Q: The target is the DUF493 domain-containing protein from Ceratopteris richardii.

Target sequence: MANGVDRSVEIIEGPEPGYFEVHVRCPKRPTVVELVIIAVERMSSRLYSLNLSMEPSISLSVVAKKAEGRTSEDLAILHDMLKALIDVP

Starting minibinder: SYTYQFILDEDANLEVLREVLREIVENPPPPGSEIEVEDDGRIYRFRFGADGSYEESPSRDNPFDIRVIEND

A model of the two together, with the target as the first chain:
């Protein structure tokens, strides 16, 4: 583990009700961005924007709104799922 | 290096979005290039211009706008 900061997930709620941001950084892999977006979509009624960069590694930011009935507990589950997804070598 | 910014309206086709993202990750397009994706028989073409410029589709078939921003 030469670089200790190349795999991270952060989810930030608000400030407007229902809005959240997902920030993922990880090594470049063919399907990782697609899988992250699928997971975020499952928690969301809408995606508003995303920013993707790939140098030196994947950095993805997504702005979304929670689907009806989703809670902060669901976002904690999303965080753990995304962390598991990006920890694959 | 580049940042690809996507602005999604309510009607954005998320299947096309995921295909575009996969293509960008696999074959990062330089400024001035374009990619094509096909979804449900329809062709979507995205041009990646320097300074975030876009080429407008003649028929407005693009499901979302993409901007390319050069990182320092």
């Amino acid at each position: 583990m030469a670089n200790g900061v190349d795999r991270s997930v952060e989810i930030i709620e608000g400030p407007e009700p229902g809005y959240f941001e997902v920030h993922v950084r990880c090594p470049k892999r063919p399907t990782v961005v697609e899988l992250v977006i699928i997971a975020v979509e499952r928690m969301s009624s809408r995606l508003y924007s995303l920013n993707l960069s790939m140098e030196p590694s994947i950095s993805l930011s997504v702005v979304a709104k929670k689907a009806e009935g989703r809670t902060s507990e669901d976002l904690a589950i999303l965080h753990d799922m995304l962390k598991a997804l990006i920890d694959v070598p | 290096s580049y940042t690809y910014q996507f602005i999604l309206d309510e009607d954005a086709n998320l299947e096309v979005l995921r295909e575009v993202l996969r293509e960008i990750v696999e074959n990062p397009p330089p400024p001035g290039s374009e990619i094509e994706v096909e979804d449900d028989g329809r062709i979507y073409r995205f041009r990646f211009g320097a300074d975030g410029s876009y080429e407008e589709s003649p028929s407005r078939d693009n499901p979302f706008d993409i901007r390319v921003i050069e990182n320092d």

A: Every structure and every effect on binding discussed here is computed, not measured.

Q: Is predicted binding to the target diminished when the binder carries E19K and N62A?

A: No, it is predicted to be about the same. Binder position 19 is in helix 1 and position 62 in a loop, and neither has a lasting contact with the target before or after. The starting design remains the template, the best design so far, on which each new mutant is built.

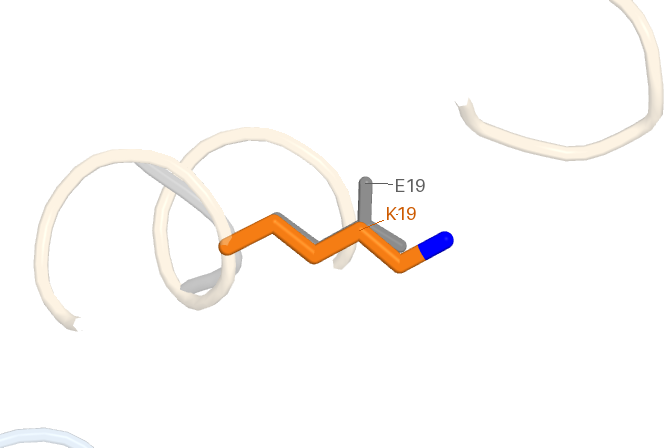
The binder's E19K site, with no target residue near enough to draw; close-ups show old side chains gray, new ones orange and target residues blue. The close-ups each come from a single predicted structure, whose polar contacts are dashed; the text goes by what most predictions agree on, which may be fewer bonds.

Q: Does the L14R, I24V mutant retain less predicted affinity than the template?

A: No, it is expected to retain about the same. In helix 1, binder L14 rests against target E41 and L47; arginine gives up L47 but forms a salt bridge with E41. Binder I24 packs against target M54, whereas the shorter valine only grazes L52 and M54. Binder R18 also loses target I37. The new charge pair may offset the lost packing, and neither substitution is kept.

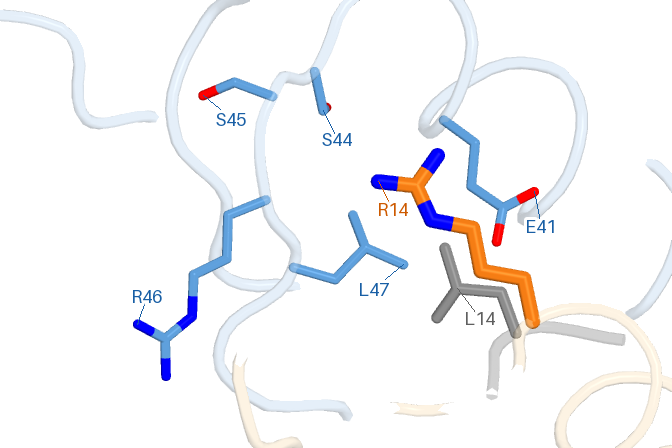
L14R in the binder, with target E41, S44, S45, R46 and L47.

Q: With L8W and R18Y, is the binder modelled to hold the target more tightly or more loosely?

A: More loosely, by prediction, so both are dropped. Tyrosine 18 still lies against target E34, I37 and I38, but cannot make arginine's salt bridge to E41. In strand 1, tryptophan 8 adds contacts with target S49 and L50, while the backbone hydrogen bond to target R46 passes to binder D9, and binder L14 loses target L47. Either the missing charge or the bulky ring could be responsible.

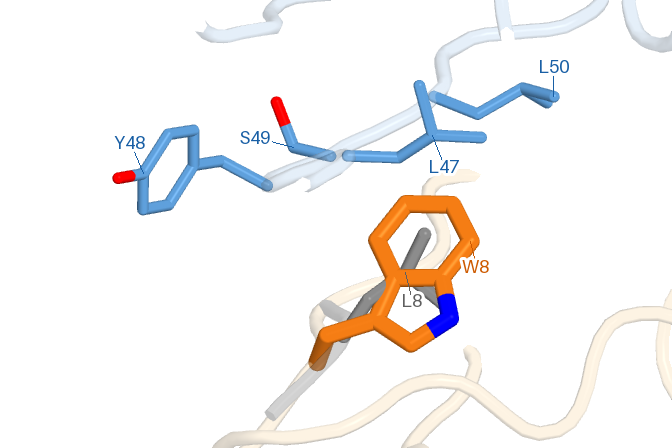
L8W in the binder, beside target L47, Y48, S49 and L50.

Q: I7L with N62A: good idea or bad idea for binding?

A: A good one in the model, as predicted affinity rises. Binder I7, in strand 1, brushes target Y48 and S49, leucine brushes only Y48, and position 62 stays off the interface, so the contacts do not explain the gain. N62A brought no benefit alongside E19K, which hints at I7L without isolating it. Both enter the template.

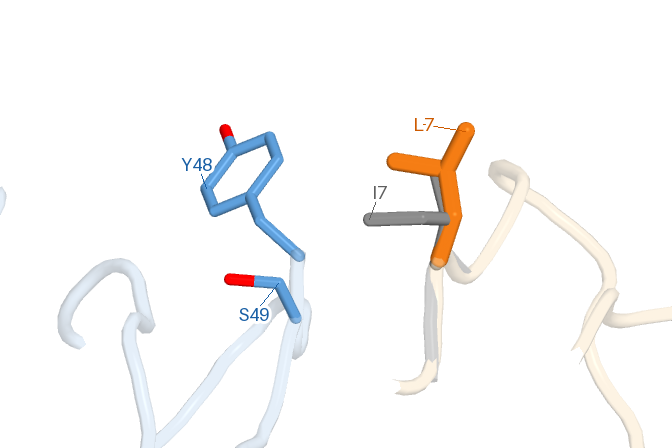
I7L in the binder, with target Y48 and S49.

Q: Predict the consequence of D39V and P63N for target engagement.

A: Probably stronger engagement, and both are carried forward. Neither position 39, in strand 2, nor loop position 63 holds a contact with the target in either form. Elsewhere, binder L8 gains packing with target L50, binder E10 with target R46, and binder V25 makes a backbone hydrogen bond to target K28, while binder L21 loses target L50. The effect may be indirect, through how the binder settles against the target.

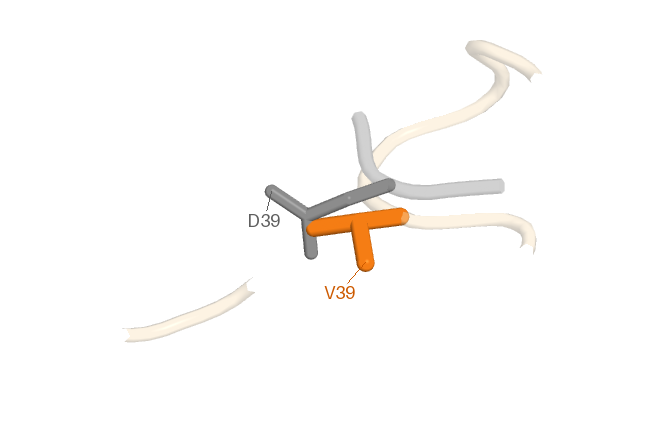
D39V in the binder, with no target residue close enough to show.

Q: True or false: with F6Y and L8V, the binder is no longer predicted to bind as well as the template.

A: True, computed binding is weaker, and the template stands. Both strand 1 positions keep their backbone hydrogen bonds, and valine 8 touches the same stretch as leucine, target L47 through L50. Tyrosine 6, however, loses phenylalanine's packing against target L50. Its hydroxyl may suit that greasy spot poorly, though the smaller valine could also matter. New contacts from binder Q5 to target N51 and binder R18 to target E41 do not compensate.

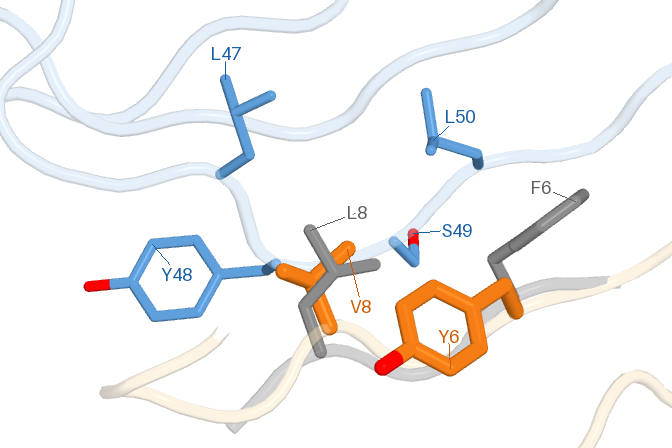
L8V and F6Y in the binder, along target L47, Y48, S49 and L50.

Q: Is modelled binding diminished in the D9E, E10P mutant?

A: No, it is undiminished in the prediction. Both loop positions lie by target R46: position 9 skims it as either acid, and proline 10 packs against it as glutamate does. That contact apparently needs no negative charge at position 10. The template is unchanged.

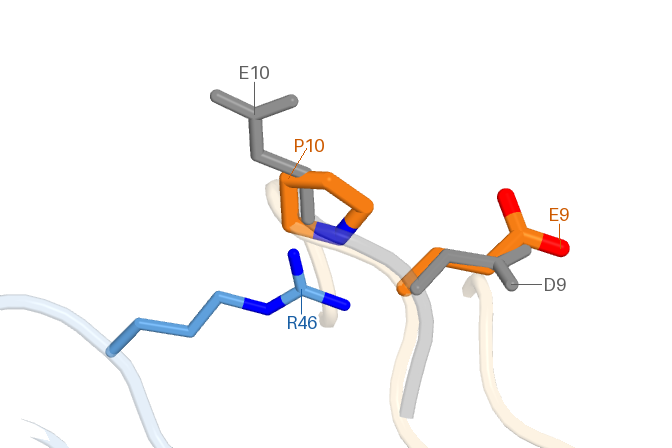
E10P and D9E in the binder, next to target R46.

Q: Does the mutant with D9R, E10P and F46L retain less predicted affinity than the template?

A: No, it is predicted to hold more, and all three are adopted. Positions 9 and 10 meet target R46 much as before, and binder position 46, in strand 3, has no stable target contact. Binder L21 and I24 now pack against target L50 and L52 respectively, while binder Y4 loses target M54 and binder L8 loses target L50. F46L might let the helix sit differently, but no single substitution can take the credit.

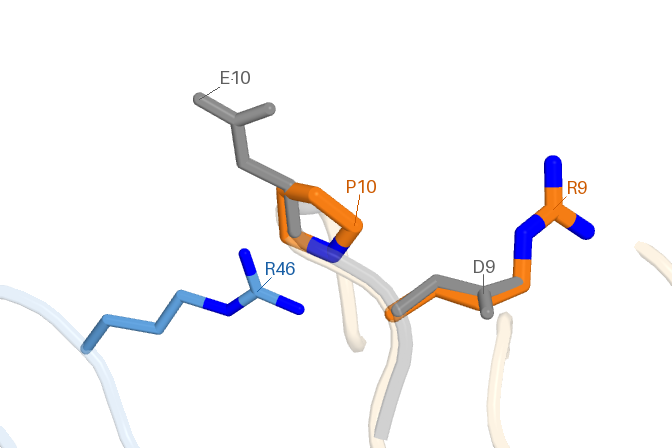
E10P and D9R in the binder, with target R46.

Q: Is binding expected to be tighter or looser with R60D and D65R?

A: Looser, according to the prediction, so neither is kept. These charge reversals, in a loop and in strand 4, lie off the interface. Binder L14 gains target L47 and binder L21 loses target I37, which leaves the drop without a clear explanation.

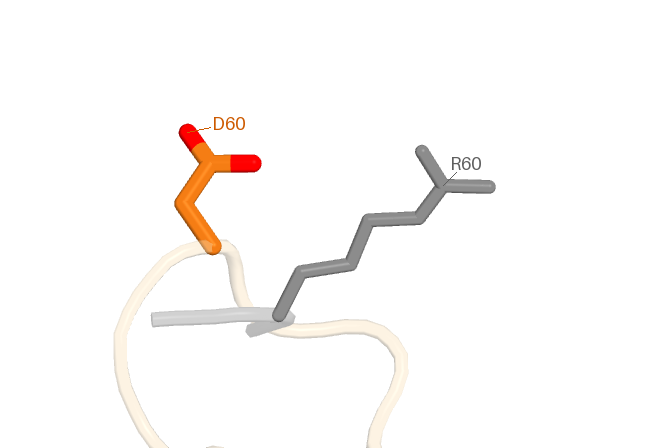
R60D in the binder, with no target residue within drawing range.

Q: L7W plus L14K: good or bad for binding?

A: Bad in the model, where binding drops, and the template stays. Tryptophan 7 only grazes target Y48, as leucine does. Lysine 14 keeps target E41 and adds L47, but forms no salt bridge, and binder Q5 loses its packing with target N51. These small shifts do not show which substitution costs more.

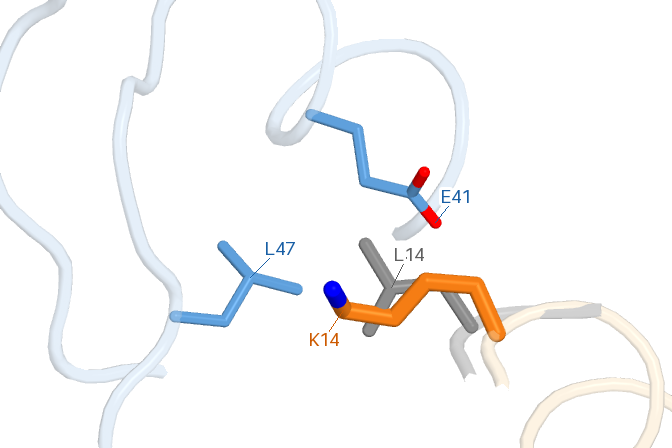
L14K in the binder, with target E41 and L47.

Q: What do R9L and I24V do to predicted target engagement?

A: Probably nothing, so they are not adopted. Position 9 makes only glancing contact with target R46 either way, and valine 24 packs against target L52 as isoleucine does. This suggests that arginine 9 is not essential to the earlier gain.

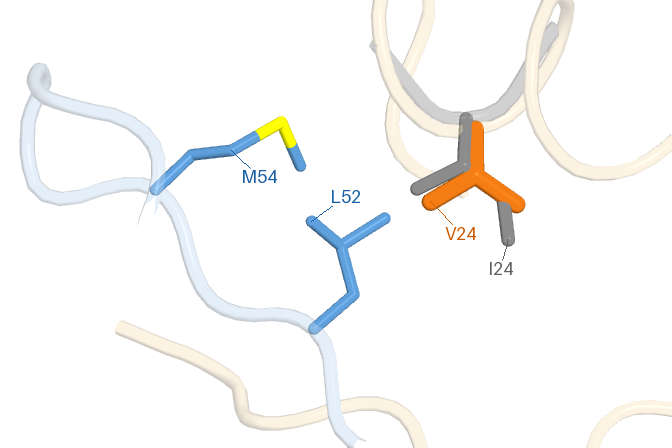
I24V in the binder, near target L52 and M54.

Q: True or false: with Y4L and F6K, predicted binding falls short of the template's.

A: True, it is predicted to be far weaker, and both are discarded. No reliable bound arrangement emerges, so the new contacts are unknown. In the template, binder Y4 and F6 pair backbone to backbone with target L52 and L50, and the F6 ring rests on L50. A charged lysine there could plausibly disrupt the strand pairing, although losing the Y4 ring may contribute.

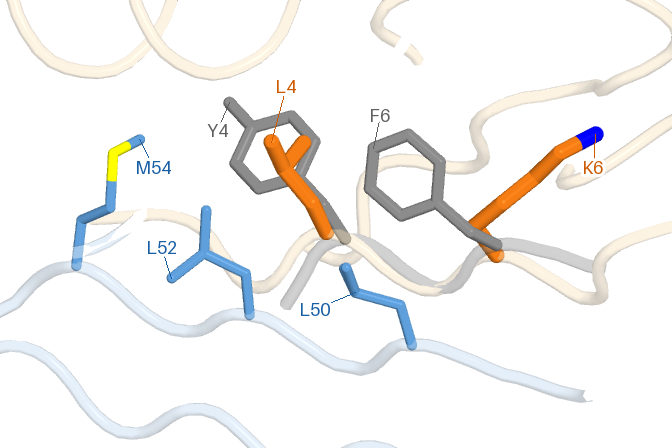
Y4L and F6K in the binder, with target L50, L52 and M54.

Q: Do P10E and L14T diminish computed binding?

A: No, computed binding holds level. Glutamate 10 touches target R46 more lightly than proline, while threonine 14 stays against target E41 and adds a hydrogen bond to it. Binder R22 takes over from binder R18 in packing against target E34. Position 14 seems to accept a polar side chain beside that acid, but the template remains as it is.

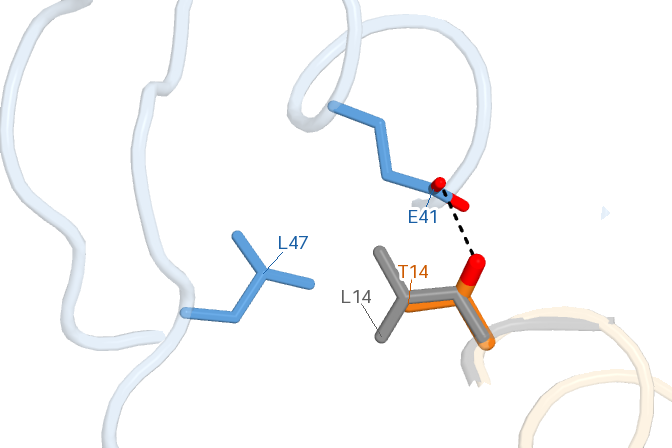
L14T in the binder, beside target E41 and L47.

Q: Does the L46F, E56R mutant retain less affinity in the prediction?

A: Yes, its predicted affinity is lower, and it is set aside. Neither binder position 46 nor loop position 56 contacts the target steadily, before or after. Position 46 has now fared better as leucine in both directions of the swap, which suggests an effect within the binder's fold, but other substitutions accompany it each time.

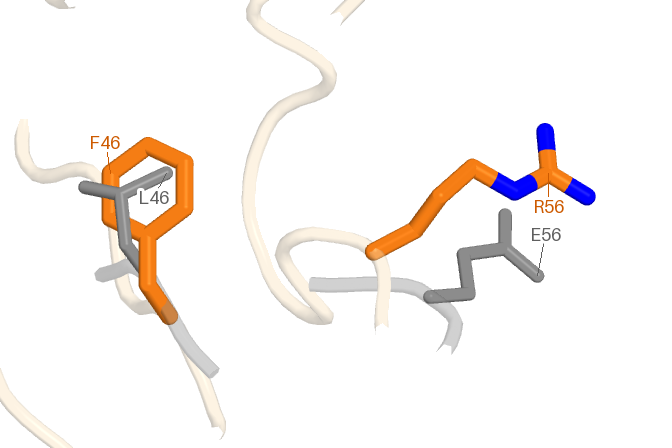
L46F and E56R in the binder, with no target residue near enough to appear.

Q: Is the F6T, L21K mutant modelled to bind more tightly or more loosely than the template?

A: Far more loosely, in the model, and neither substitution is kept. The binder cannot be placed on the target with confidence. In the template, binder L21 reaches from helix 1 to target V33, I37 and L50, and binder F6 shares L50. Shrinking one side chain and charging the other probably breaks up this hydrophobic cluster, though their separate effects are unknown.

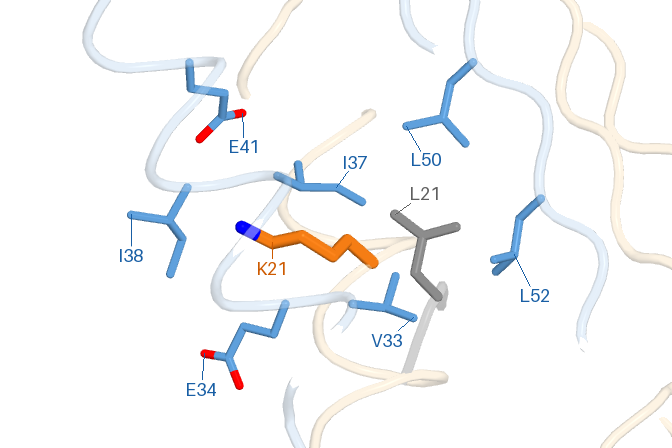
L21K in the binder, with target residues including V33, I37, L50 and L52.

Q: L17T with E26G: good idea or bad idea?

A: A bad one for predicted binding, which drops, so the template stands. Position 17 just brushes target L50 in both forms, and glycine 26 loses glutamate's faint contact with target P30. Binder L8 and L21 actually gain packing, with target L50 and L52 respectively. Threonine and glycine both favor helices less than the residues they replace, so a less stable helix 1 is one possible cause.

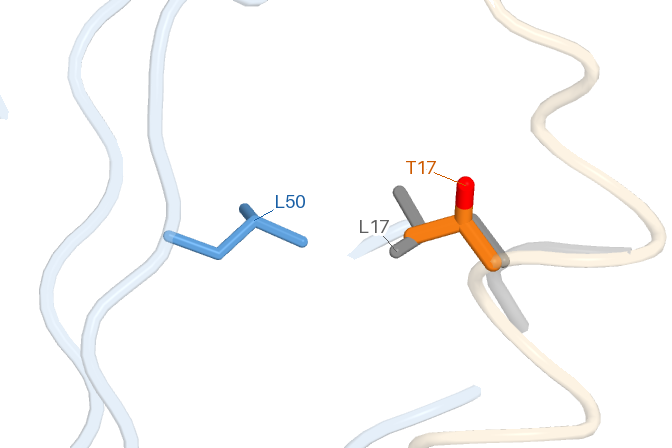
L17T in the binder, near target L50.

Q: Predict how F6L and R22M affect target engagement.

A: Probably no change, and the template is retained. Leucine 6 preserves both the backbone hydrogen bond and the packing with target L50, which binder L8 now also reaches. In helix 1, methionine 22 lies against target E34, where arginine only skims P30 and E34. Position 6 appears to need hydrophobic packing more than an aromatic ring.

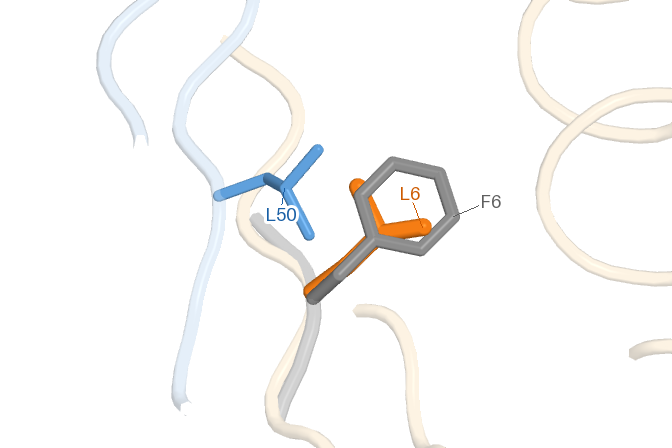
F6L in the binder, with target L50.

Q: True or false: with Y4R, V25F and E26A, the binder is no longer expected to bind as well as the template.

A: True, predicted binding is much weaker, with no trustworthy complex to inspect, and none of the three is kept. In the template, binder V25 nestles among target K28, V33, M54 and I58, where phenylalanine may be too large. Y4R puts a charge on the strand position paired with target L52, and E26A replaces a residue that hardly reaches target P30. The loss cannot be assigned to any one of them.

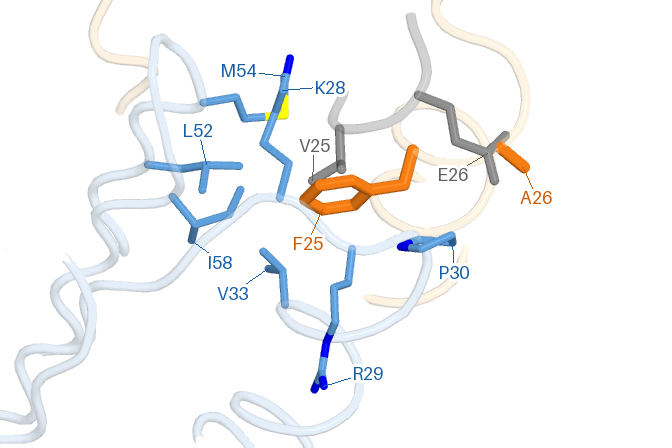
V25F and E26A in the binder, with target residues including K28, P30, V33, M54 and I58.

Q: Which design comes out best overall?

A: The template carrying I7L, D9R, E10P, D39V, F46L, N62A and P63N. It is predicted to bind far better than the start, with a confidently modelled interface.

Its sequence: SYTYQFLLRPDANLEVLREVLREIVENPPPPGSEIEVEVDGRIYRLRFGADGSYEESPSRDANFDIRVIEND

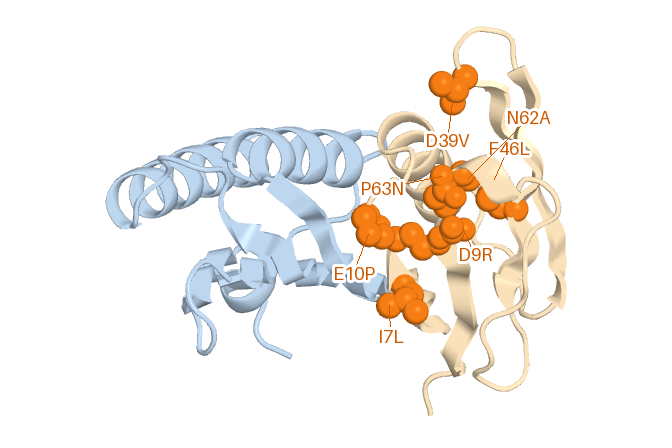
The whole final complex, with the target pale blue, the binder pale orange and side chains that differ from the start as orange spheres.

Q: What does this target want from a binder?

A: The predictions favor a strand that pairs with the target's own, through backbone hydrogen bonds from binder Y4, F6 and L8 to target L52, L50 and Y48. They favor phenylalanine or leucine at position 6, and keeping Y4 and L8. Alongside, helix 1 supplies aliphatic side chains: L21 against target V33, I37 and L50, isoleucine or valine 24 against target L52, and a compact V25 against target V33, M54 and I58. Binder R18 adds a salt bridge to target E41.

Binder positions 9, 10 and 14 look more permissive. The predicted gains come from substitutions at the rim or away from the interface, so the supporting fold seems to matter too. The predictions disfavor mutants with charge at positions 4, 6 or 21, a hydroxyl at 6, large rings at 8 or 25, loss of R18, or poorer helix formers in helix 1, though each of these lessons rests on substitutions made in combination.